Client: The target is the anti-anti-sigma regulatory factor from Desulfobacteraceae: MVSKNQDKDGNLVMKIEGSLSAYDVGELKNRLLTGLTNYQGIVFDINGVTDCDTLGVQLLLSAKKTADKLNKTFHITGYSQSIQDAVTGVGLKAEDFLCFSKEA
The starting antibody Fv is: VH: EVQLVQSGAEVKKPGSSVKVSCKASGGNFRTDAISWVRQAPGQGLEWMGGIISLLGYANYAQKFQGRVTITADESTSTAYMELSSLRSEDTAVYYCARSGGTILNFDSWGQGTLVTVSS VL: NFMLTQPHSVSESPGKTVTISCTRSSGSIGSSFVYWYQQRPGSAPTTVIYRDDKRPSGVPDRFSGSIDSSSNSASLTISGLKTEDEADYYCQSFDYDIDVAVFGGGTKLTVL

A model of the two together, with the target as the first chain:
């Protein structure tokens, strides 16, 4: 479901497979908190996400907001139609959410 | 220009607890990582855990889980490490250490606090 | 879980070059950054190398770090050795599987 690695910039690389809605939100939250505590940031690969709901969107938004407060990276890579649909379903523009870009 | 000043040496009996303070100046206390590392006499360095105050989330080495509590007080820019159920093998110099973003890196160190546990 | 193994001691003459090894027992040395700390007697440690091979401001360029994937080790190299380099040196990495910082056992450098 979730794999971890550290990239050359000191980020925790998290790769999610399957459902972001069926995944234990509490466990993923703890992994994100550990990642933001222990690493320079998080790279979140969404290519494997096949289902996402409002709780999944809220978790990602909260992680981005927290990373910003810490001046740490939270970067989303890849694409998931499920995440895009869930983001627009809560009234957000997908461009504003999914364009979390690496700060250059 | 980050400075970390720790509380003074302590002598403790087995079974008691100790709480060491680490006052930070410079940097950004809310977002900086504070770690605790100890060094027994003649021994190497041992990481105990760390915290980022903004998160209110402490991460502990498994060896110390259940005996150590790491906290931070933003209003005084002070981190604390409390170690309970002390044993003679807990005799060590306890350092706090800081980095600008992660508990993996220790770029500023406190002066150390000697805790002696003797019966 | 991995350990970092360092030689207990090394010695060398002023002006010469010394290399201190740091061997990772399991998993790849390249999977996490390696840091090096210098600790003089009675003092807190200070960083001499971070992120494998980078020097903090104020650390002389005669200190260098490297990674050797074939031996699964990191190395601290000190060239132009000076008597003030006499200290204990620790390598450190991070075990992201169990979320702990791992220190090597330390190496006492004697400058004769």
């Amino acid at each position: 479901m979730v794999s971890k690695n550290q990239d050359k910039d000191g980020n925790l690389v998290m790769k999610i497979e399957g459902s972001l809605s069926a995944y234990d939100v509490g466990e993923l939250k703890n992994r994100l908190l550990t990642g933001l505590t222990n690493y320079q940031g998080i790279v979140f690969d969404i290519n494997g996400v096949t289902d996402c709901d409002t709780l999944g969107v809220q978790l990602l938004l909260s992680a981005k907001k927290t990373a910003d407060k810490l001046n740490k990276t939270f970067h989303i890579t890849g694409y998931s139609q499920s995440i895009q649909d869930a983001v627009t379903g809560v009234g957000l523009k997908a461009e504003d959410f999914l364009c979390f870009s690496k700060e250059a | 220009e980050v400075q970390l000043v720790q509380s003074g040496a302590e002598v403790k009996k087995p079974g008691s607890s100790v709480k060491v303070s680490c006052k930070a100046s410079g940097g950004n206390f809310r977002t900086d990582a504070i770690s605790w590392v100890r060094q027994a006499p003649g021994q190497g360095l041992e990481w105990m855990g760390g915290i980022i105050s903004l998160l209110g989330y402490a991460n502990y080495a498994q060896k110390f889980q259940g005996r150590v509590t790491i906290t931070a007080d933003e209003s005084t820019s002070t981190a604390y490490m409390e170690l309970s159920s002390l044993r003679s093998e807990d005799t060590a110099v306890y350092y706090c250490a800081r980095s600008g973003g992660t508990i993996l890196n220790f770029d500023s160190w406190g002066q150390g606090t000697l805790v002696t546990v003797s019966s | 879980n991995f350990m970092l193994t360092q030689p207990h001691s090394v010695s060398e003459s002023p002006g010469k070059t010394v290399t201190i090894s740091c061997t990772r027992s399991s998993g790849s040395i390249g999977s996490s950054f390696v840091y090096w700390y210098q600790q003089r007697p009675g003092s807190a440690p200070t960083t001499v190398i971070y992120r494998d091979d980078k020097r903090p401001s104020g650390v002389p360029d005669r200190f260098s770090g490297s990674i050797d994937s074939s031996s699964n080790s990191a190395s601290l190299t000190i060239s132009g050795l000076k008597t003030e380099d006499e200290a204990d040196y620790y390598c450190q990495s991070f075990d992201y599987d169990i979320d702990v910082a791992v220190f090597g056992g330390g190496t006492k450098l004697t400058v004769l």

Consultant: Every structure and binding change here is a model's prediction, not a measurement.

Client: Numbering sequentially along each chain, heavy (HC) and light (LC), I claim HC p.Tyr57Asn binds about as well as the start. True or false?

Consultant: False; predicted binding is worse. HC Tyr57 lies against target Leu33 and Thr34 and hydrogen-bonds to the latter. Asparagine cannot be placed reliably, but probably covers less of that helix. The start remains our reference.

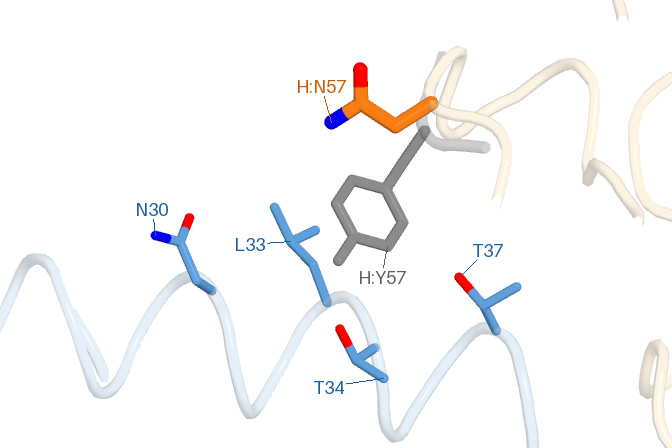
HC p.Tyr57Asn by target Leu33 and Thr34, with the old side chain gray, the new orange and target residues blue. Each close-up shows one of several predicted models, with close polar atoms joined by dashes; the text follows the consensus of the predictions, so the two can differ.

Client: Up, down or flat after HC p.Ile103Val?

Consultant: Up, in the model, making this the reference. Valine keeps the backbone hydrogen bond and packing with target Thr37 but leaves Asn38, while LC Phe94 loses target Asn38 and Tyr39. The smaller branched residue may fit more easily, though these losses don't explain the gain.

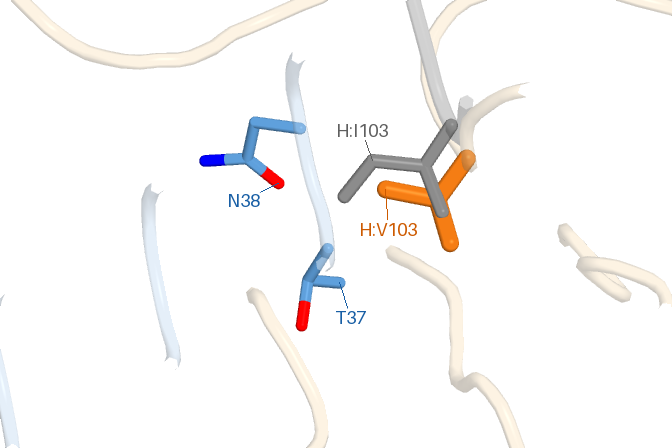
HC p.Ile103Val beside target Thr37 and Asn38.

Client: Is HC p.Leu55His/HC p.Leu104Thr/LC p.Arg51Leu an upgrade?

Consultant: No, a predicted downgrade. HC Leu55 nestles among target Leu33, Leu36, Thr37 and Leu70. Histidine hydrogen-bonds to Thr37 and reaches Thr66 but abandons Leu36 and Leu70. HC Thr104 still meets target Asn38, and LC Leu51 loses faint contact with target Asp9 and Gln40. No one mutation can be blamed.

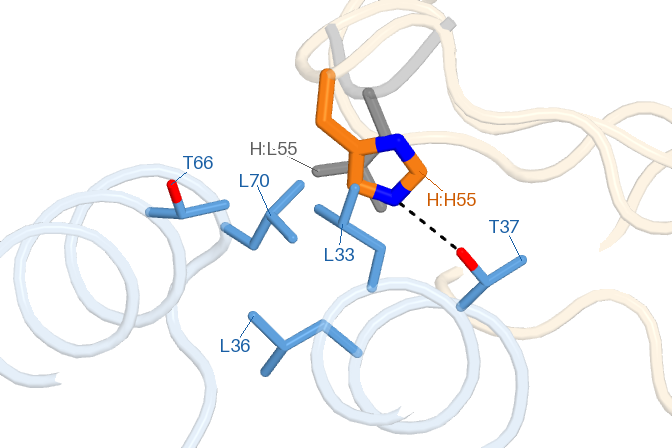
HC p.Leu55His among target Leu33, Thr37, Thr66 and Leu70.

Client: Does LC p.Phe33Val make a better binder than the reference?

Consultant: No, they're predicted to be on par, so phenylalanine stays. Its ring rests on target Asp9, whereas valine meets Lys8 and Gly10 and makes a backbone hydrogen bond to Gln6, apparently an even trade.

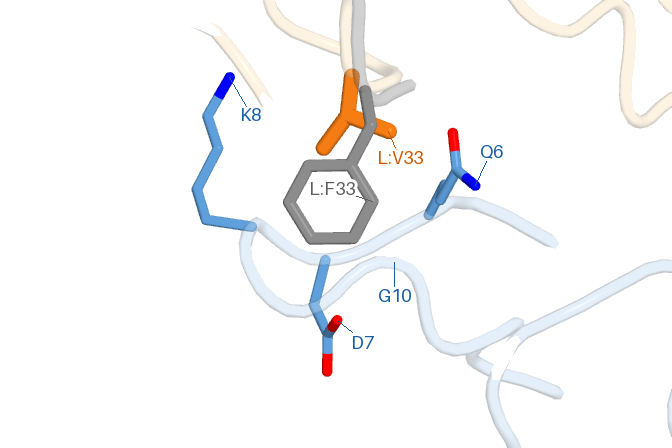
LC p.Phe33Val near target Gln6, Lys8 and Gly10, with the old binder overlaid on the new pose.

Client: HC p.Ile52Val leaves binding about equal. True or false?

Consultant: False; computed binding falls. HC Ile52 leans on target Thr37. Valine's placement is uncertain, but one carbon fewer may leave a gap there.

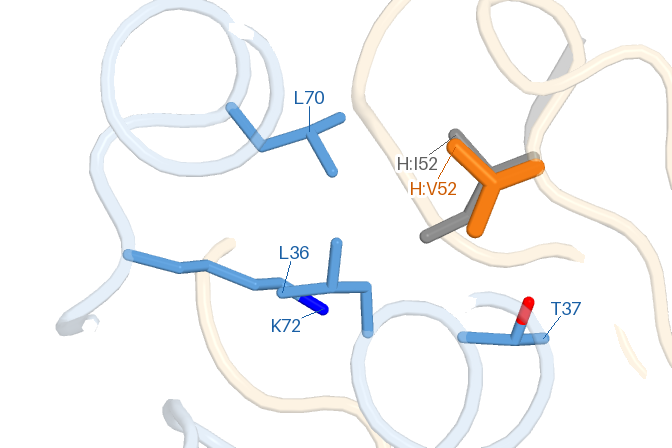
HC p.Ile52Val near target Thr37 and Leu70.

Client: Which way does binding go with HC p.Thr31Ile/HC p.Leu54Val/HC p.Leu55Tyr?

Consultant: Far down, by prediction. All three original residues touch target Leu70, with HC Leu54 also against target Lys69. None of the replacements has a dependable pose. Disrupted packing on these helices is plausible, but the effects can't be separated.

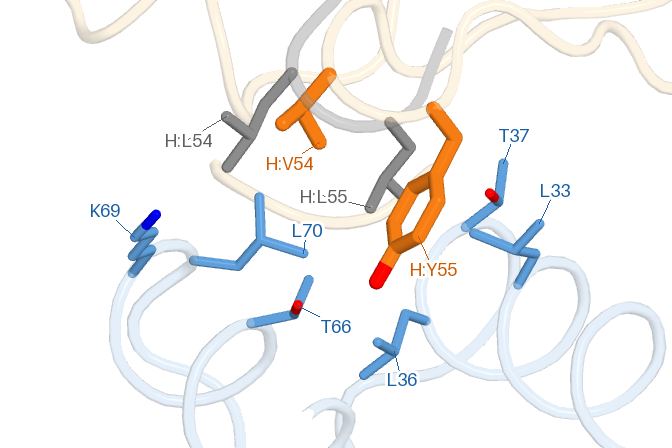
HC p.Leu54Val/HC p.Leu55Tyr near target Lys69 and Leu70, with the variant overlaid on the earlier pose.

Client: Is LC p.Phe94Val an upgrade?

Consultant: Yes, a large predicted upgrade, and the new reference. Neither residue at this CDR-L3 position touches the target consistently, so contacts don't explain it. Removing the ring might let neighbouring loops settle.

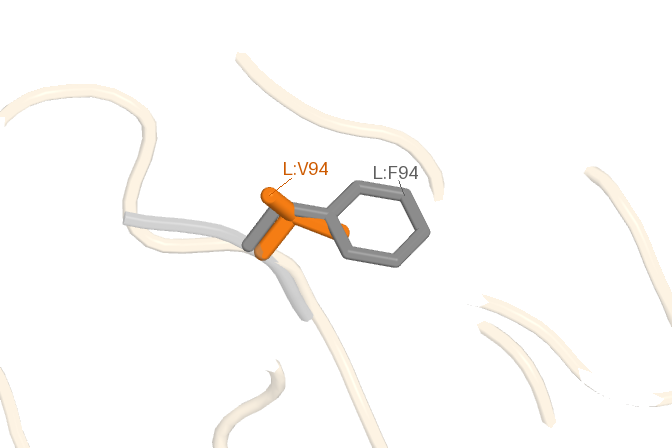
LC p.Phe94Val, with no target residue close enough to draw.

Client: On this reference, does LC p.Phe33Val give a better binder?

Consultant: No, a far poorer one in the model. Valine again exchanges target Asp9 for Gln6 and Lys8, but now LC Ser31 and LC Tyr96 lose their hold on target Gln6. That may be why a previously neutral mutation is costly here.

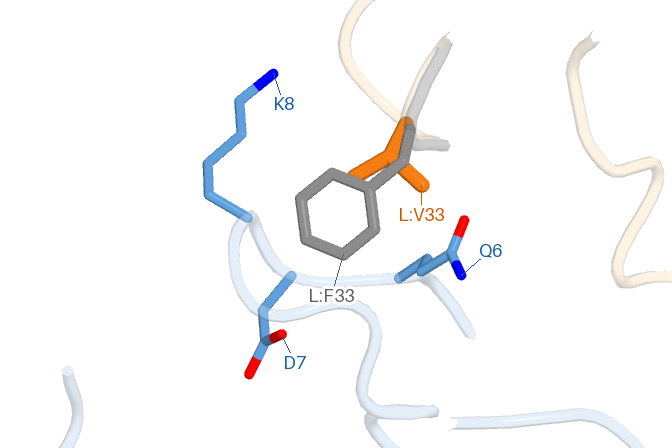
LC p.Phe33Val near target Gln6 and Lys8, with the old binder overlaid on the new pose.

Client: HC p.Tyr57Asn/HC p.Val103Ile/LC p.Tyr96Pro matches the reference. True or false?

Consultant: False; it is expected to bind far worse. HC Asn57 loses the hydrogen bond to target Thr34 and only grazes Leu33. HC Ile103 lacks the backbone bond to target Thr37, and LC Pro96 loses target Gln6. Both HC residues fare worse in the single comparisons too, so proline's share is unclear.

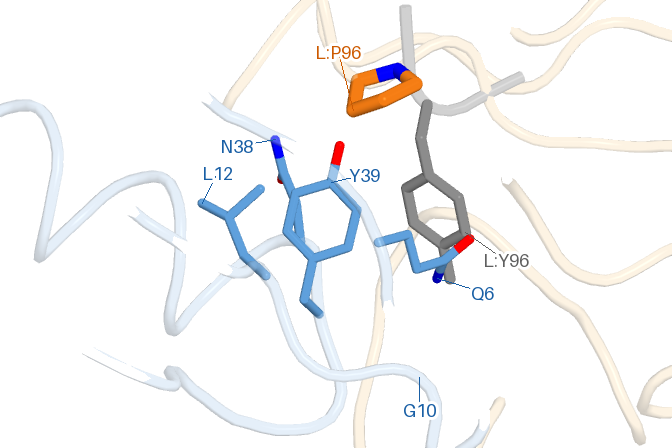
LC p.Tyr96Pro near target Gln6 and Tyr39.

Client: Up, down or flat after HC p.Thr102Asn?

Consultant: Down, as modelled. Threonine sits against target Asn38, Tyr39 and Gln40. Asparagine keeps the first two and hydrogen-bonds to Gln40, while LC Ser31 loses its bond to target Gln6. A new hydrogen bond may not repay the cost of taking an amide out of water.

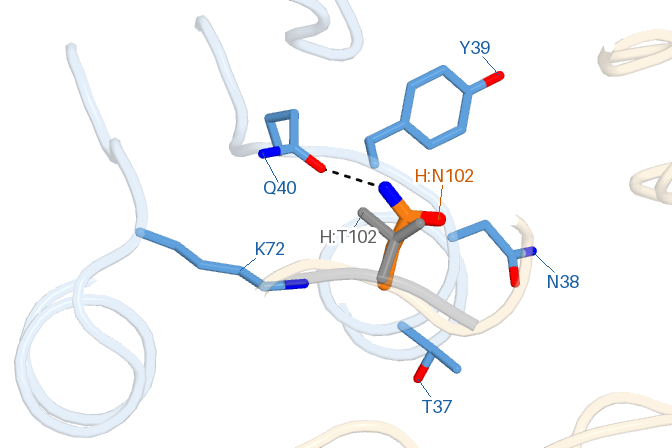
HC p.Thr102Asn beside target Asn38, Tyr39 and Gln40.

Client: Would HC p.Leu55Gln be an upgrade?

Consultant: No, a steep predicted downgrade. Leucine contacts target Leu33, Leu36, Thr37 and Leu70, a largely hydrophobic patch. Glutamine may forfeit that packing, but without a trustworthy pose the cause stays open.

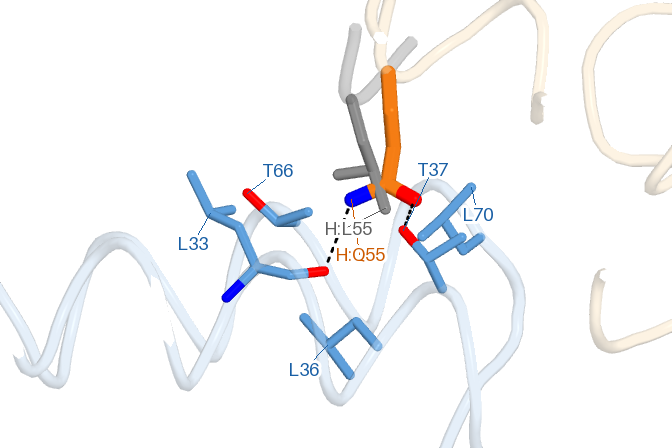
HC p.Leu55Gln among target Leu33, Leu36, Thr37 and Leu70.

Client: Is the HC p.Thr102Gly/LC p.Phe33Val/LC p.Tyr96Val variant a better binder?

Consultant: Yes, it's predicted to be better and becomes the reference. HC Gly102 only brushes the target, but HC Gly101 switches from target Lys72 to a backbone-to-backbone bond with Gln40. HC Val103 and HC Leu104 gain target Asn38 and Tyr39, respectively. LC Val33 moves from target Asp9 to Gln6 and Lys8, and LC Val96 trades target Gln6 for Asn5. Glycine may let CDR-H3 sit closer, though the credit belongs to the combination.

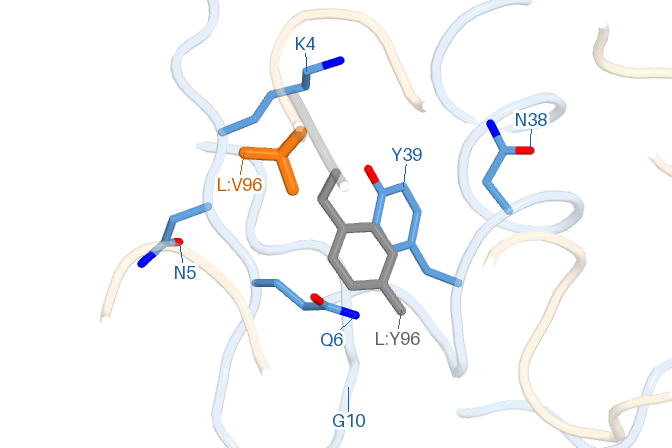
LC p.Tyr96Val near target Lys4, Asn5 and Tyr39.

Client: HC p.Gly102Thr/HC p.Val103Ile/LC p.Val33Tyr binds about like the reference. True or false?

Consultant: False; modelled binding is far worse. HC Thr102 adds packing against target Tyr39 and Gln40, but HC Gly101 loses its bond to that glutamine. HC Ile103 keeps valine's contacts, while LC Tyr33 leaves target Gln6 for the Lys8 to Gly10 loop. The added bulk may displace useful backbone bonds.

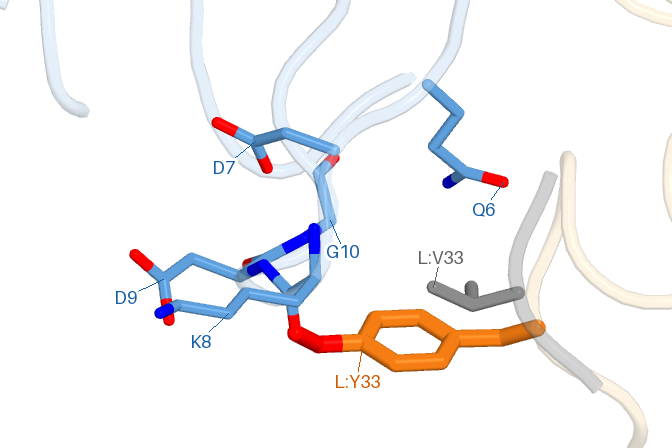
LC p.Val33Tyr along target Gln6 to Gly10.

Client: Up, down or flat with HC p.Leu55Asn?

Consultant: Flat, by prediction, so leucine stays. Asparagine gives up the packing around target Leu33, Leu36 and Leu70 but hydrogen-bonds to Thr37. Perhaps that compensates in a residue close to leucine's size, unlike the longer glutamine. Hydrophobicity alone doesn't account for this position.

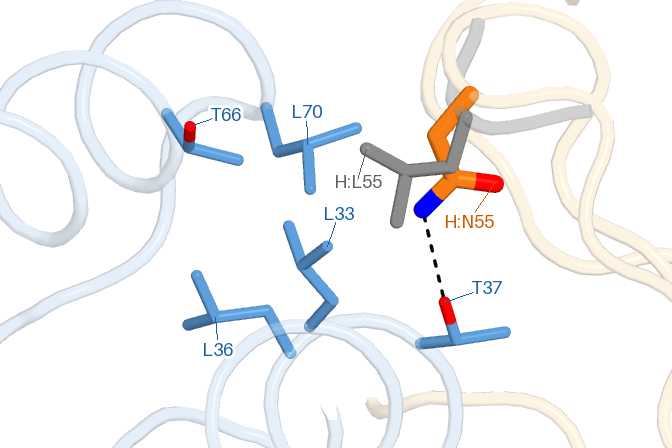
HC p.Leu55Asn near target Leu36, Thr37 and Leu70.

Client: Is HC p.Gly102Thr/LC p.Gly30Phe/LC p.Val33Ile an upgrade?

Consultant: No, a computed downgrade. LC Phe30 merely skims target Gln6 and Lys8, and LC Ile33 retains valine's contacts. LC Arg51 gains a salt bridge to target Asp9. However, with HC Thr102 against target Tyr39 and Gln40, HC Gly101 again loses its bond to the latter, a possible cause.

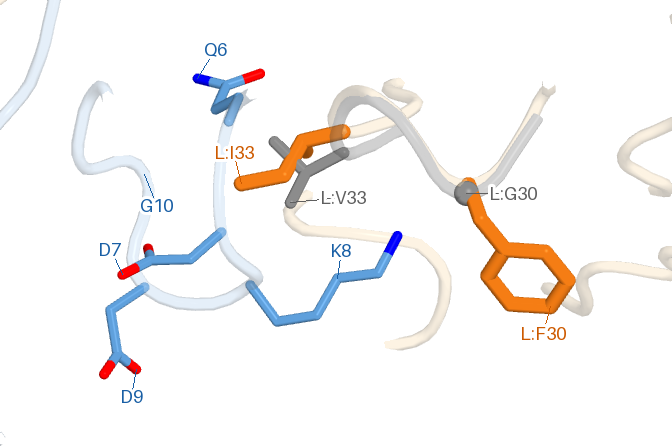
LC p.Gly30Phe/LC p.Val33Ile near target Gln6, Lys8 and Asp9.

Client: Does HC p.Gly102Gln make a better binder?

Consultant: No, a poorer one is predicted. Glutamine contacts target Tyr39 and hydrogen-bonds to Gln40, yet HC Gly101 reverts from target Gln40 to Lys72. As a lone mutation, it supports the idea that a side chain here obstructs the backbone pairing.

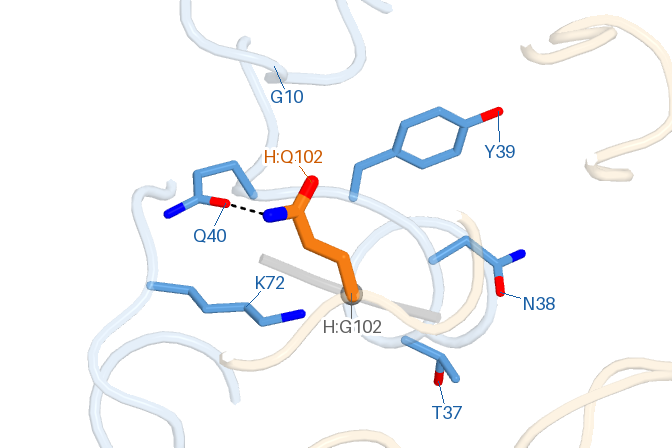
HC p.Gly102Gln near target Tyr39, Gln40 and Lys72.

Client: LC p.Asp95Ser and the reference bind about equally. True or false?

Consultant: True, in the model, and the reference stands. Either residue has only glancing contact with target Tyr39, suggesting the charge matters little here.

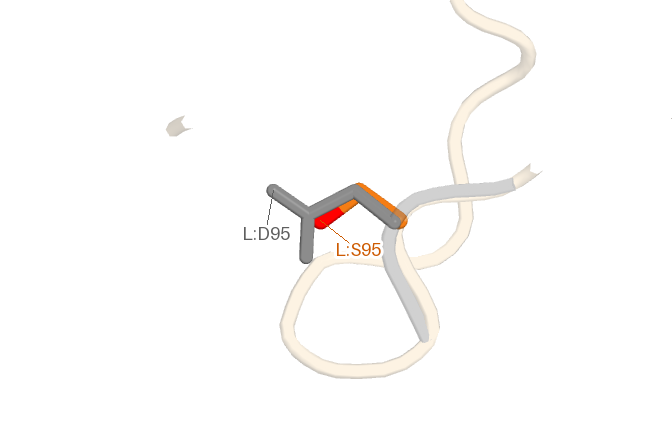
LC p.Asp95Ser, with no target residue close enough to draw.

Client: Which design comes out best overall?

Consultant: The one carrying HC p.Thr102Gly/HC p.Ile103Val/LC p.Phe33Val/LC p.Phe94Val/LC p.Tyr96Val. It has a confidently modelled interface and is predicted to bind far better than the start: VH: EVQLVQSGAEVKKPGSSVKVSCKASGGNFRTDAISWVRQAPGQGLEWMGGIISLLGYANYAQKFQGRVTITADESTSTAYMELSSLRSEDTAVYYCARSGGGVLNFDSWGQGTLVTVSS VL: NFMLTQPHSVSESPGKTVTISCTRSSGSIGSSVVYWYQQRPGSAPTTVIYRDDKRPSGVPDRFSGSIDSSSNSASLTISGLKTEDEADYYCQSVDVDIDVAVFGGGTKLTVL

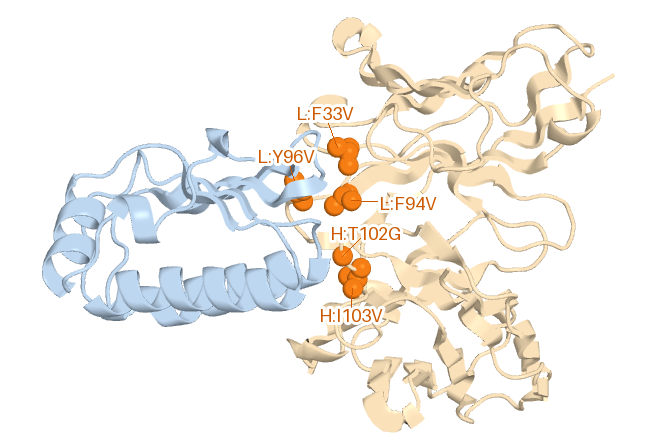
The final complex, with the target pale blue, the binder pale orange and side chains that differ from the start as orange spheres.

Client: What does this target want from a binder?

Consultant: The predictions favor HC Ile52, Leu54, Leu55 and Tyr57 covering the target's helical patch around Leu33, Thr37 and Leu70, with asparagine tolerated at HC 55. In CDR-H3 they favor glycine at HC 102 and valine at HC 103, with the loop's backbone bonding to target Thr37 and Gln40, and HC Leu104 against target Asn38 and Tyr39.

They also favor compact valine at LC 94. Valines at LC 33 and 96, bonding through the backbone to target Gln6 and Lys4, are supported only together with HC Gly102. They disfavor shortening HC 52 or 57, glutamine at HC 55, and added bulk at HC 102 or 103, even when it brings extra contacts.